Engineer: A lone methionine, on a strand near a leucine-rich helix, marks this site on bacterial 2-amino-4-hydroxy-6-hydroxymethyldihydropteridine pyrophosphokinase.

The target sequence is: MNEVLLLLGSNKGDRLNFLNLALDRIDQISLKTPVVSHIYESEPWGFNSKTWFLNMAVSIQTDLSPLDLLDRLLEIESDLGRTRDPQATGYESREIDIDIILFGEIVLEGERLVIPHPRAHLRKFVLLPMSDIASDYTFPGSGKNICELLKDCPDKSDVQLWR

The starting minibinder is: SEEELLRRLEELAALLDNAIEKYAEGRSSPLRFLIFARFYYKELREVLEKMRGSKDPRVKEYKEKAEEYRKAIEKAERERR

Folding the sequences together gives this model.
């Protein structure tokens, strides 16, 4: 049984409701009641986005392999998201994104999945919610816990508590 | 339209009922419950305010449910402390 830290995000539609719907599905995957962070709102980057992201960190317990968990999470994203426009050539906003940030103490560098998430330590919108629920969790390979990574994070973006 | 607002009240009440049930059954942490229940309750109150002049008897029913939701939220706030 491994503790897995997920990051949920939404920047399209009824953002909070999509987080809640995703949590309902994640309840069915986790062996124990998931632990959740507060929700944080982060400033959009790029001139084409007016809607701020809502992010929530979630801790689950699982016996699934990393790739089996990934398949389940991708299914949740697909079920909750809309069919993408096949004519779209750019990056689309999503109703829900679910990222695996940490999976126990596993280090994985695969084509479909990299654990720890390769840019989490650079992103305040990842580290701040994760610090709510796993401040002492050590990133494999870095020797730093989430609290230390947050203090050292170069990201100056505006990330604030959602009320 | 009034019917759109009634539909939204119904939807919000269903979301609140589900959140309360999960919390009462131990399937939701206090923080998870408070995050979503407060959010849905705030919108419920806003929709009810827009319908202040409505004569539809369902509006009265949703006002009564809103009081029940407020009490559930306040109880959870006390329990978390």
């Amino acid at each position: 049984m491994n503790e897995v830290l997920l990051l949920l995000g939404s920047n399209k539609g009824d953002r909070l409701n999509f987080l809640n719907l995703a949590l309902d599905r994640i309840d069915q995957i986790s062996l124990k009641t998931p632990v959740v962070s507060h929700i944080y709102e982060s400033e959009p980057w790029g001139f084409n986005s007016k809607t701020w992201f809502l992010n929530m960190a979630v801790s689950i317990q699982t016996d699934l392999s990393p790739l089996d968990l990934l398949d389940r999470l991708l299914e949740i994203e697909s079920d909750l998201g809309r069919t993408r426009d096949p004519q779209a050539t750019g990056y689309e906003s999503r109703e829900i994104d679910i990222d695996i940030i940490l999976f126990g103490e596993i280090v994985l560098e695969g084509e479909r999945l990299v654990i720890p998430h390769p840019r989490a330590h650079l992103r305040k919108f990842v580290l701040l919610p994760m610090s709510d629920i796993a401040s002492d969790y050590t990133f494999p390979g870095s020797g730093k816990n989430i609290c230390e990574l947050l203090k050292d994070c170069p990201d100056k973006s505006d990330v604030q508590l959602w009320r | 339209s009034e019917e759109e607002l009634l539909r939204r009240l119904e939807e919000l009440a269903a979301l609140l009922d589900n959140a309360i049930e999960k919390y009462a059954e131990g399937r939701s942490s206090p923080l998870r419950f408070l995050i979503f229940a407060r959010f849905y309750y705030k919108e419920l109150r806003e929709v009810l305010e827009k319908m202040r002049g409505s004569k539809d008897p369902r509006v009265k029913e949703y006002k009564e449910k809103a009081e029940e939701y407020r009490k559930a939220i306040e109880k959870a706030e006390r329990e978390r402390r």

What happens with binder Gly26 to Arg and Ile35 to Phe?

Analyst: Every structure and outcome here is a prediction, with no affinity measurement behind it. Loop residue Gly26 grazes target Thr33, and Ile35 on helix 2 rests against target Ile39. The mutant ranks far worse, with no reliable pose. Either larger side chain might crowd the interface.

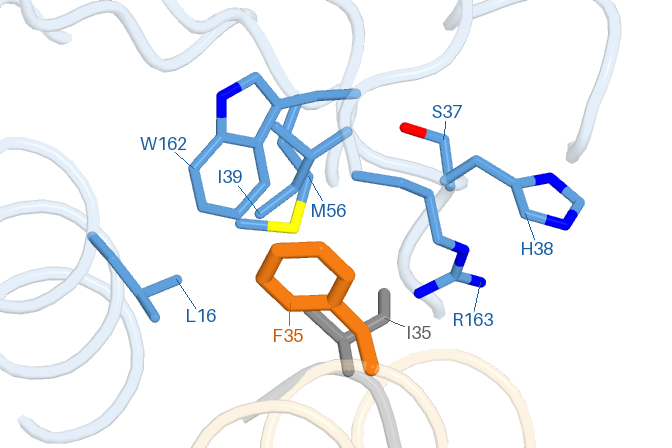
Ile35 to Phe near target Ile39 and Met56, with the old side chain gray, the new one orange and target residues blue. Each close-up shows one of several predicted models, with close polar atoms joined by dashes; the description keeps to bonds found in a majority of the models.

Engineer: And Leu31 to Phe with Phe36 to Met?

Analyst: On helix 2, Leu31 contacts target His38, while Phe36 nestles among target Leu16, Leu19, Asn20, Leu23, Ile39 and Met56. The pair is predicted to be severely damaging, and its placement is uncertain. Flexible methionine may fill that mostly hydrophobic patch poorly, though either swap could be responsible.

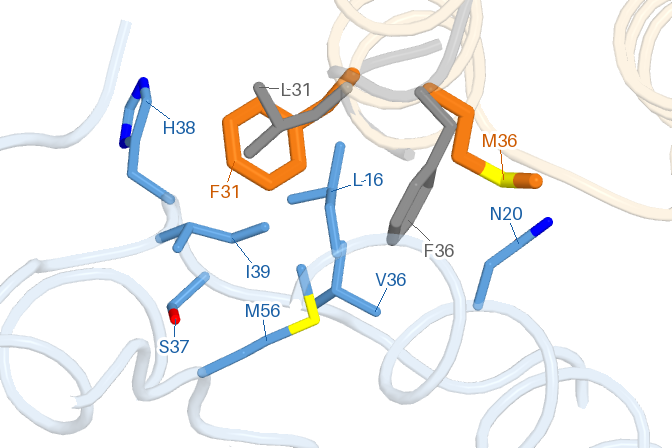
Leu31 to Phe and Phe36 to Met, overlaid on the earlier pose near target His38 and Leu16.

Engineer: What about Arg8 to Leu and Ile35 to Arg?

Analyst: Arg8 on helix 1 forms a salt bridge with target Asp14, and Ile35 meets target Ile39. This is computed to be highly unfavorable, leaving no dependable pose. Losing the bridge or putting charge against a hydrophobic neighbor could explain it.

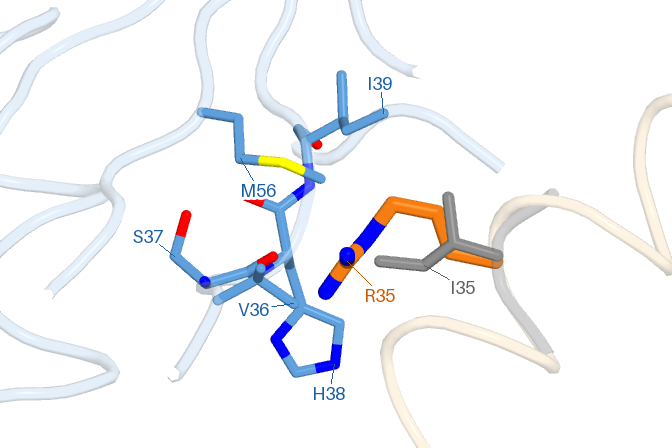
Ile35 to Arg, overlaid on the earlier pose near target Ile39.

Engineer: How does Leu31 to Ile fare alone?

Analyst: Leu31 lies against target His38. The mutant ranks worse, so the starting design remains the current lead. Ile31 only brushes target Val36 and Ser37, suggesting that branching nearer the backbone costs it the reach to the histidine.

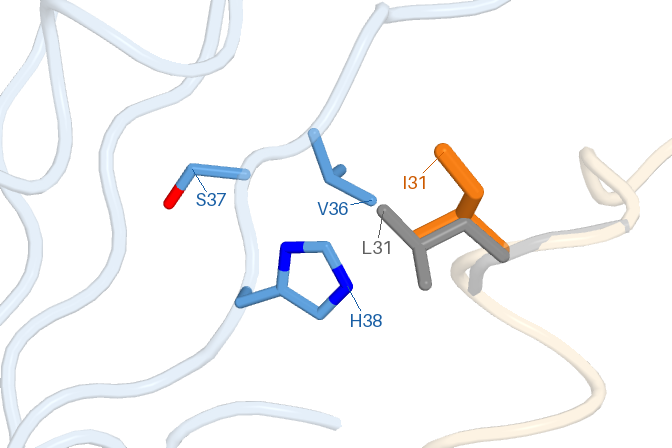
Leu31 to Ile beside target Val36, Ser37 and His38.

Engineer: And Glu43 to Arg with Arg80 to Glu?

Analyst: Neither Glu43 on helix 2 nor Arg80 on helix 3 touches the target consistently. The pair is predicted to be helpful and enters the current lead. Arg43 bridges to target Asp14, while Glu80 has no lasting contact. Removing a negative charge near that aspartate may help, but neither swap is isolated.

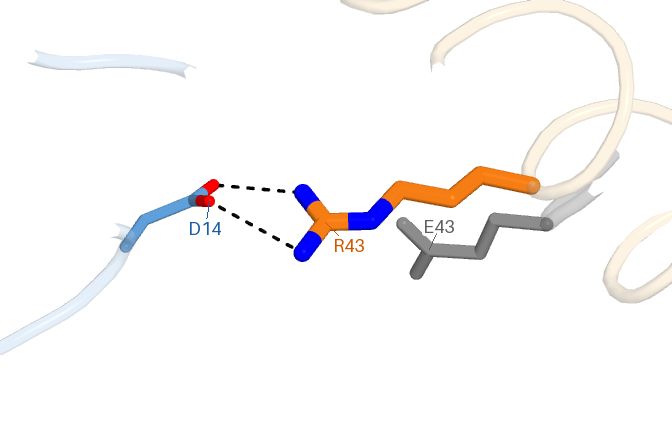
Glu43 to Arg beside target Asp14.

Engineer: What comes of Arg32 to Pro and Arg43 to Lys?

Analyst: Arg32 on helix 2 leans on target Leu23 and pairs with target Asp24 and Asp27; Arg43 pairs with target Asp14. These swaps are predicted to be very harmful, and no trustworthy pose emerges. Lysine keeps its position's charge, so the likelier culprit is proline, which cannot form salt bridges and can distort helices.

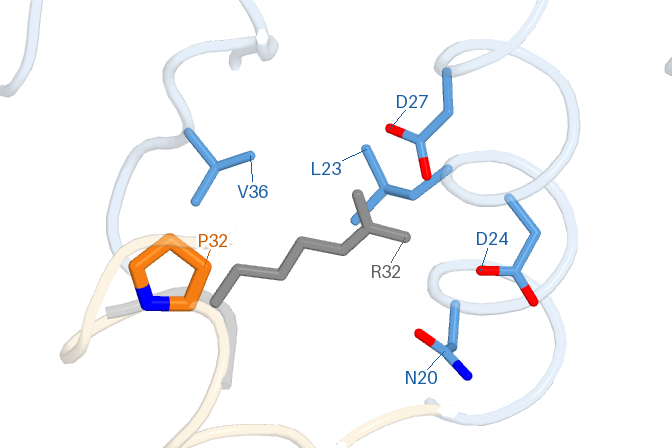
Arg32 to Pro, overlaid on the earlier pose near target Leu23, Asp24 and Asp27.

Engineer: How about Ser29 to Lys with Arg43 to Met?

Analyst: Loop residue Ser29 skims target Thr33 and Val36, and Arg43 holds its bridge to target Asp14. Computed to be favorable, this mutant becomes the current lead. Lys29 settles against target Thr33, while Met43 has no steady partner. Binder Arg32 and Tyr40 gain packing against target Val36 and Asn20, respectively. The closer fit may outweigh the lost bridge.

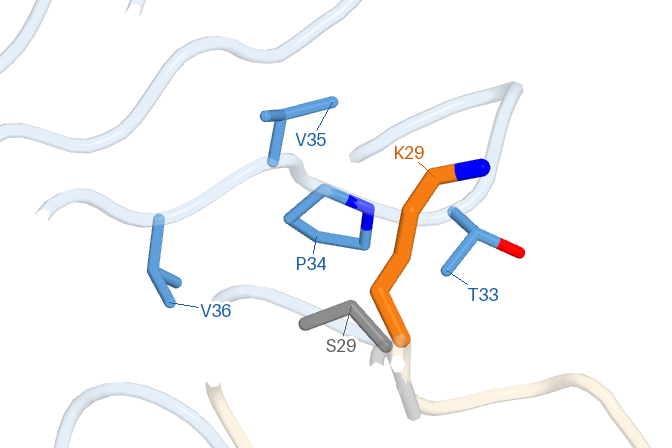
Ser29 to Lys near target Thr33 and Val36.

Engineer: And Lys22 to Arg with Phe36 to Val?

Analyst: Lys22 on helix 1 bridges to target Asp24 and Asp27, and Phe36 covers the target's leucine patch and Met56. The mutant ranks far worse and cannot be placed reliably. Valine is probably too small for that patch, although the arginine may contribute.

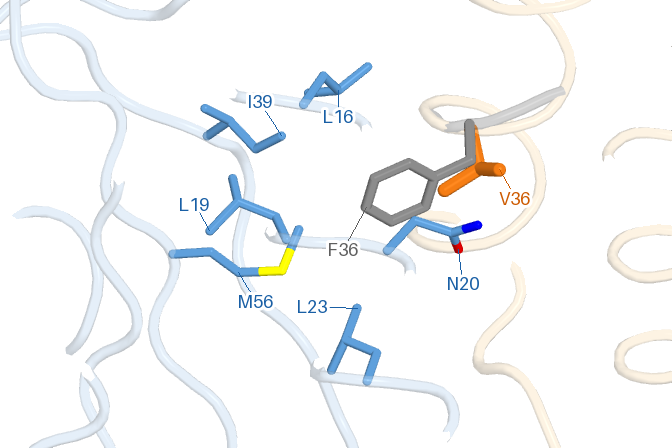
Phe36 to Val, overlaid on the earlier pose near target Leu19, Leu23 and Met56.

Engineer: What does Phe39 to Met do?

Analyst: Binder Phe39, on helix 2, touches target Leu16. The swap is computed to be unfavorable. Met39 keeps that contact and reaches target Trp162, and binder Tyr40 also gains target Leu16, so the contacts don't explain the decline.

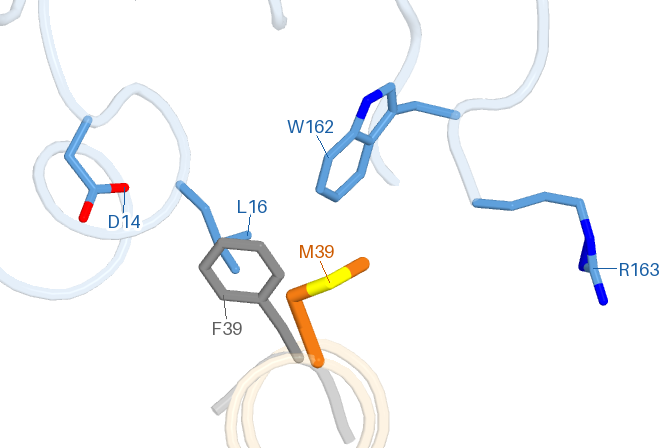
Phe39 to Met near target Leu16 and Trp162.

Engineer: And Asn18 to Tyr with Arg32 to His?

Analyst: Asn18 on helix 1 lightly touches target Asp24. Arg32 contacts target Leu23 and Val36 and bridges to target Asp24 and Asp27. The combination is predicted to be severely damaging, with no credible pose. Histidine, shorter and mostly neutral, probably cannot replace those bridges, though the bulky tyrosine could also interfere.

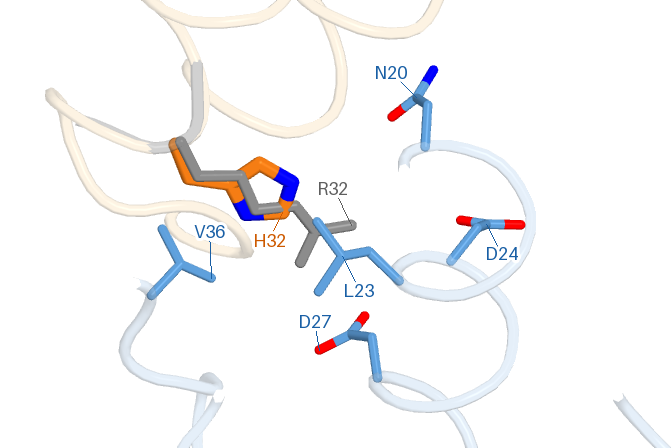
Arg32 to His near target Leu23, Asp24 and Asp27.

Engineer: What about Leu31 to Ile together with Phe36 to Met?

Analyst: Leu31 still meets target His38, and Phe36 the leucine patch. This mutant ranks far worse, and its pose is unresolved. Ile31 alone carries a smaller penalty in the starting design, which suggests that losing the ring adds to the cost.

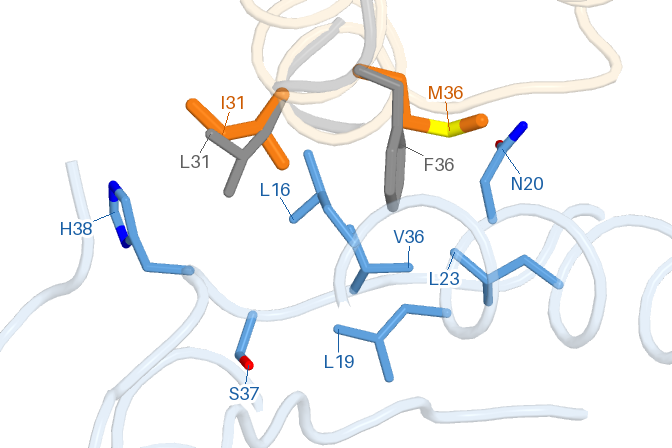
Leu31 to Ile and Phe36 to Met, overlaid on the earlier pose near target His38 and Leu23.

Engineer: How does Phe39 to Tyr fare?

Analyst: Binder Phe39 rests on target Leu16. The swap is predicted to be advantageous and joins the current lead. Tyr39 keeps that contact while touching and hydrogen bonding to target Asp14. It apparently suits this boundary by offering a ring to the leucine and a hydroxyl to the acid.

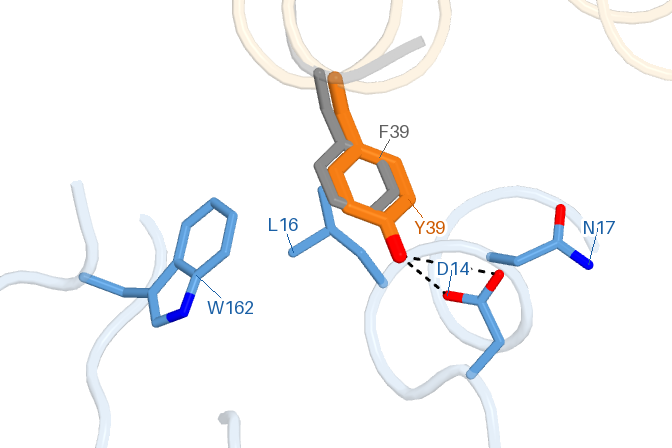
Phe39 to Tyr beside target Asp14 and Leu16.

Engineer: And Gly26 to Leu with Arg27 to Asp?

Analyst: In the binder's loop, Gly26 now makes a backbone hydrogen bond to target Thr33, and Arg27 grazes target Asp27 and Thr33. The pair is computed to be strongly unfavorable. Neither new residue keeps a contact, and the binder shifts. Its Pro30 gains target Thr33 and its Arg32 hydrogen bonds to target Asn20, but its Asn18, Lys22 and Lys29 lose their links to target Asp24, Asp27 and Thr33, respectively. The loop may need glycine's flexibility, or the target's acids may repel the new aspartate.

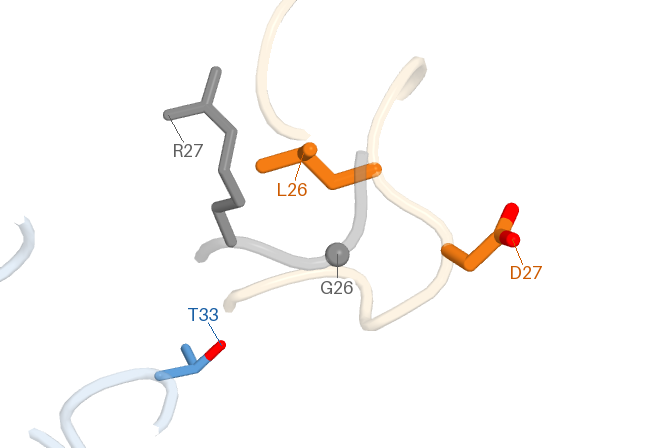
Gly26 to Leu and Arg27 to Asp near target Thr33.

Engineer: What of Arg27 to Tyr and Ser28 to Asp?

Analyst: Both loop residues brush target Thr33, and Arg27 also skims target Asp27. The mutant ranks worse. Tyr27 lies against both and hydrogen bonds to that aspartate, while Asp28 has no stable contact. Binder Asn18 loses its hydrogen bond to target Asp24, and binder Gly26 and Lys29 lose their hold on target Thr33. Those losses plausibly outweigh the gains.

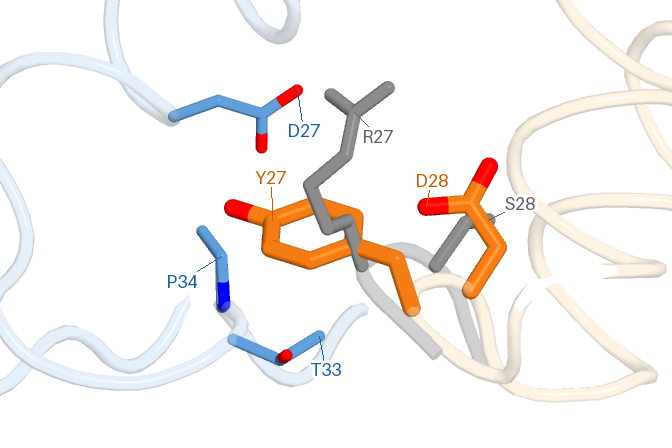
Arg27 to Tyr and Ser28 to Asp near target Asp27 and Thr33.

Engineer: And Ile35 to Asn with Tyr39 to Phe?

Analyst: Ile35 contacts target Ile39, while binder Tyr39 engages target Asp14 and Leu16. This is predicted to be very harmful. Asn35 keeps its neighbor and hydrogen bonds to the backbone of target Ser37; Phe39 touches target Leu16 and Trp162 but loses the aspartate. The pose moves, breaking polar links from binder Asn18, Lys22 and Gly26. The missing hydroxyl probably explains part of this, and a polar residue at binder position 35 may add to it.

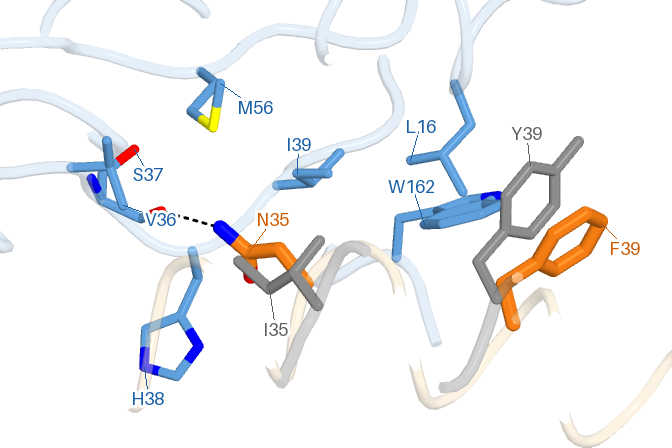
Ile35 to Asn and Tyr39 to Phe near target Ser37, Ile39 and Leu16.

Engineer: What happens with Ile35 to Met and Phe36 to Leu?

Analyst: Ile35 sits against target Ile39, and Phe36 against the target's leucines, Asn20 and Met56. The mutant ranks far worse, without a convincing pose. Both replacements are hydrophobic, so shape seems to matter too.

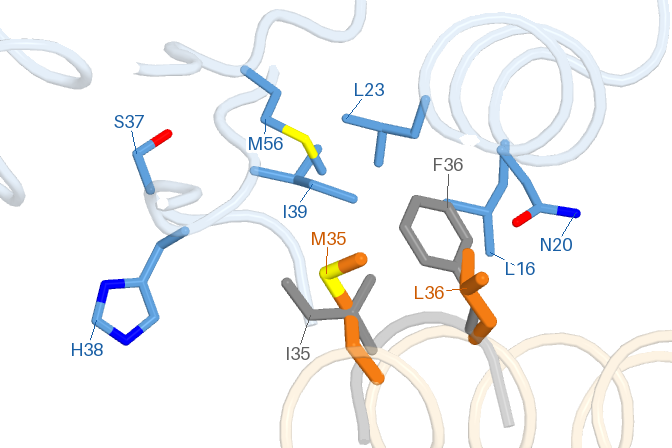
Ile35 to Met and Phe36 to Leu near target Leu23, Ile39 and Met56.

Engineer: Which design comes out best overall?

Analyst: The one carrying Ser29 to Lys, Phe39 to Tyr, Glu43 to Met and Arg80 to Glu. It ranks far better than the start, with a confidently predicted interface.

Its sequence is: SEEELLRRLEELAALLDNAIEKYAEGRSKPLRFLIFARYYYKMLREVLEKMRGSKDPRVKEYKEKAEEYRKAIEKAEREER

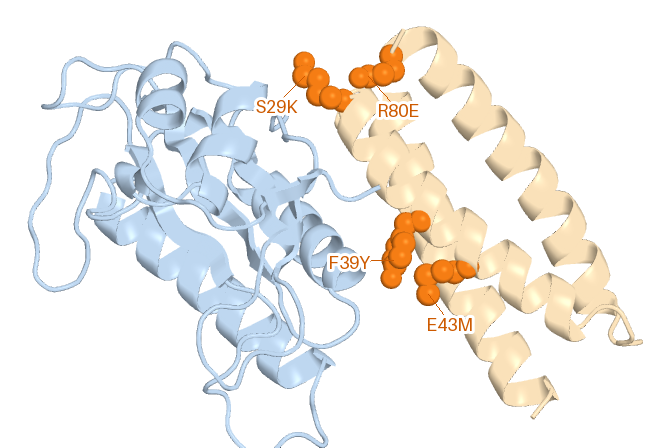
The final complex, with the target pale blue, the binder pale orange and side chains that differ from the start as orange spheres.

Engineer: So what does this target want from a binder?

Analyst: The predictions favor a hydrophobic face on helix 2: Phe36 on the target's leucines and Met56, Ile35 on target Ile39, and Leu31 on target His38. Around it, they favor partners for the target's acids: Arg32 for Asp24 and Asp27, Lys22 for Asp27, Asn18 for Asp24, and Tyr39 for Asp14, the only gain traced to a single swap. Binder Tyr40 hydrogen bonds to target Asn17 and Asn20, while binder Gly26 and Lys29 hold target Thr33.

In the binder, they disfavor isoleucine at 31 and methionine at 39. With less certainty, because those swaps come in pairs, they also argue against replacing Gly26, Arg32, Ile35 or Phe36, and against acids at loop positions 27 and 28.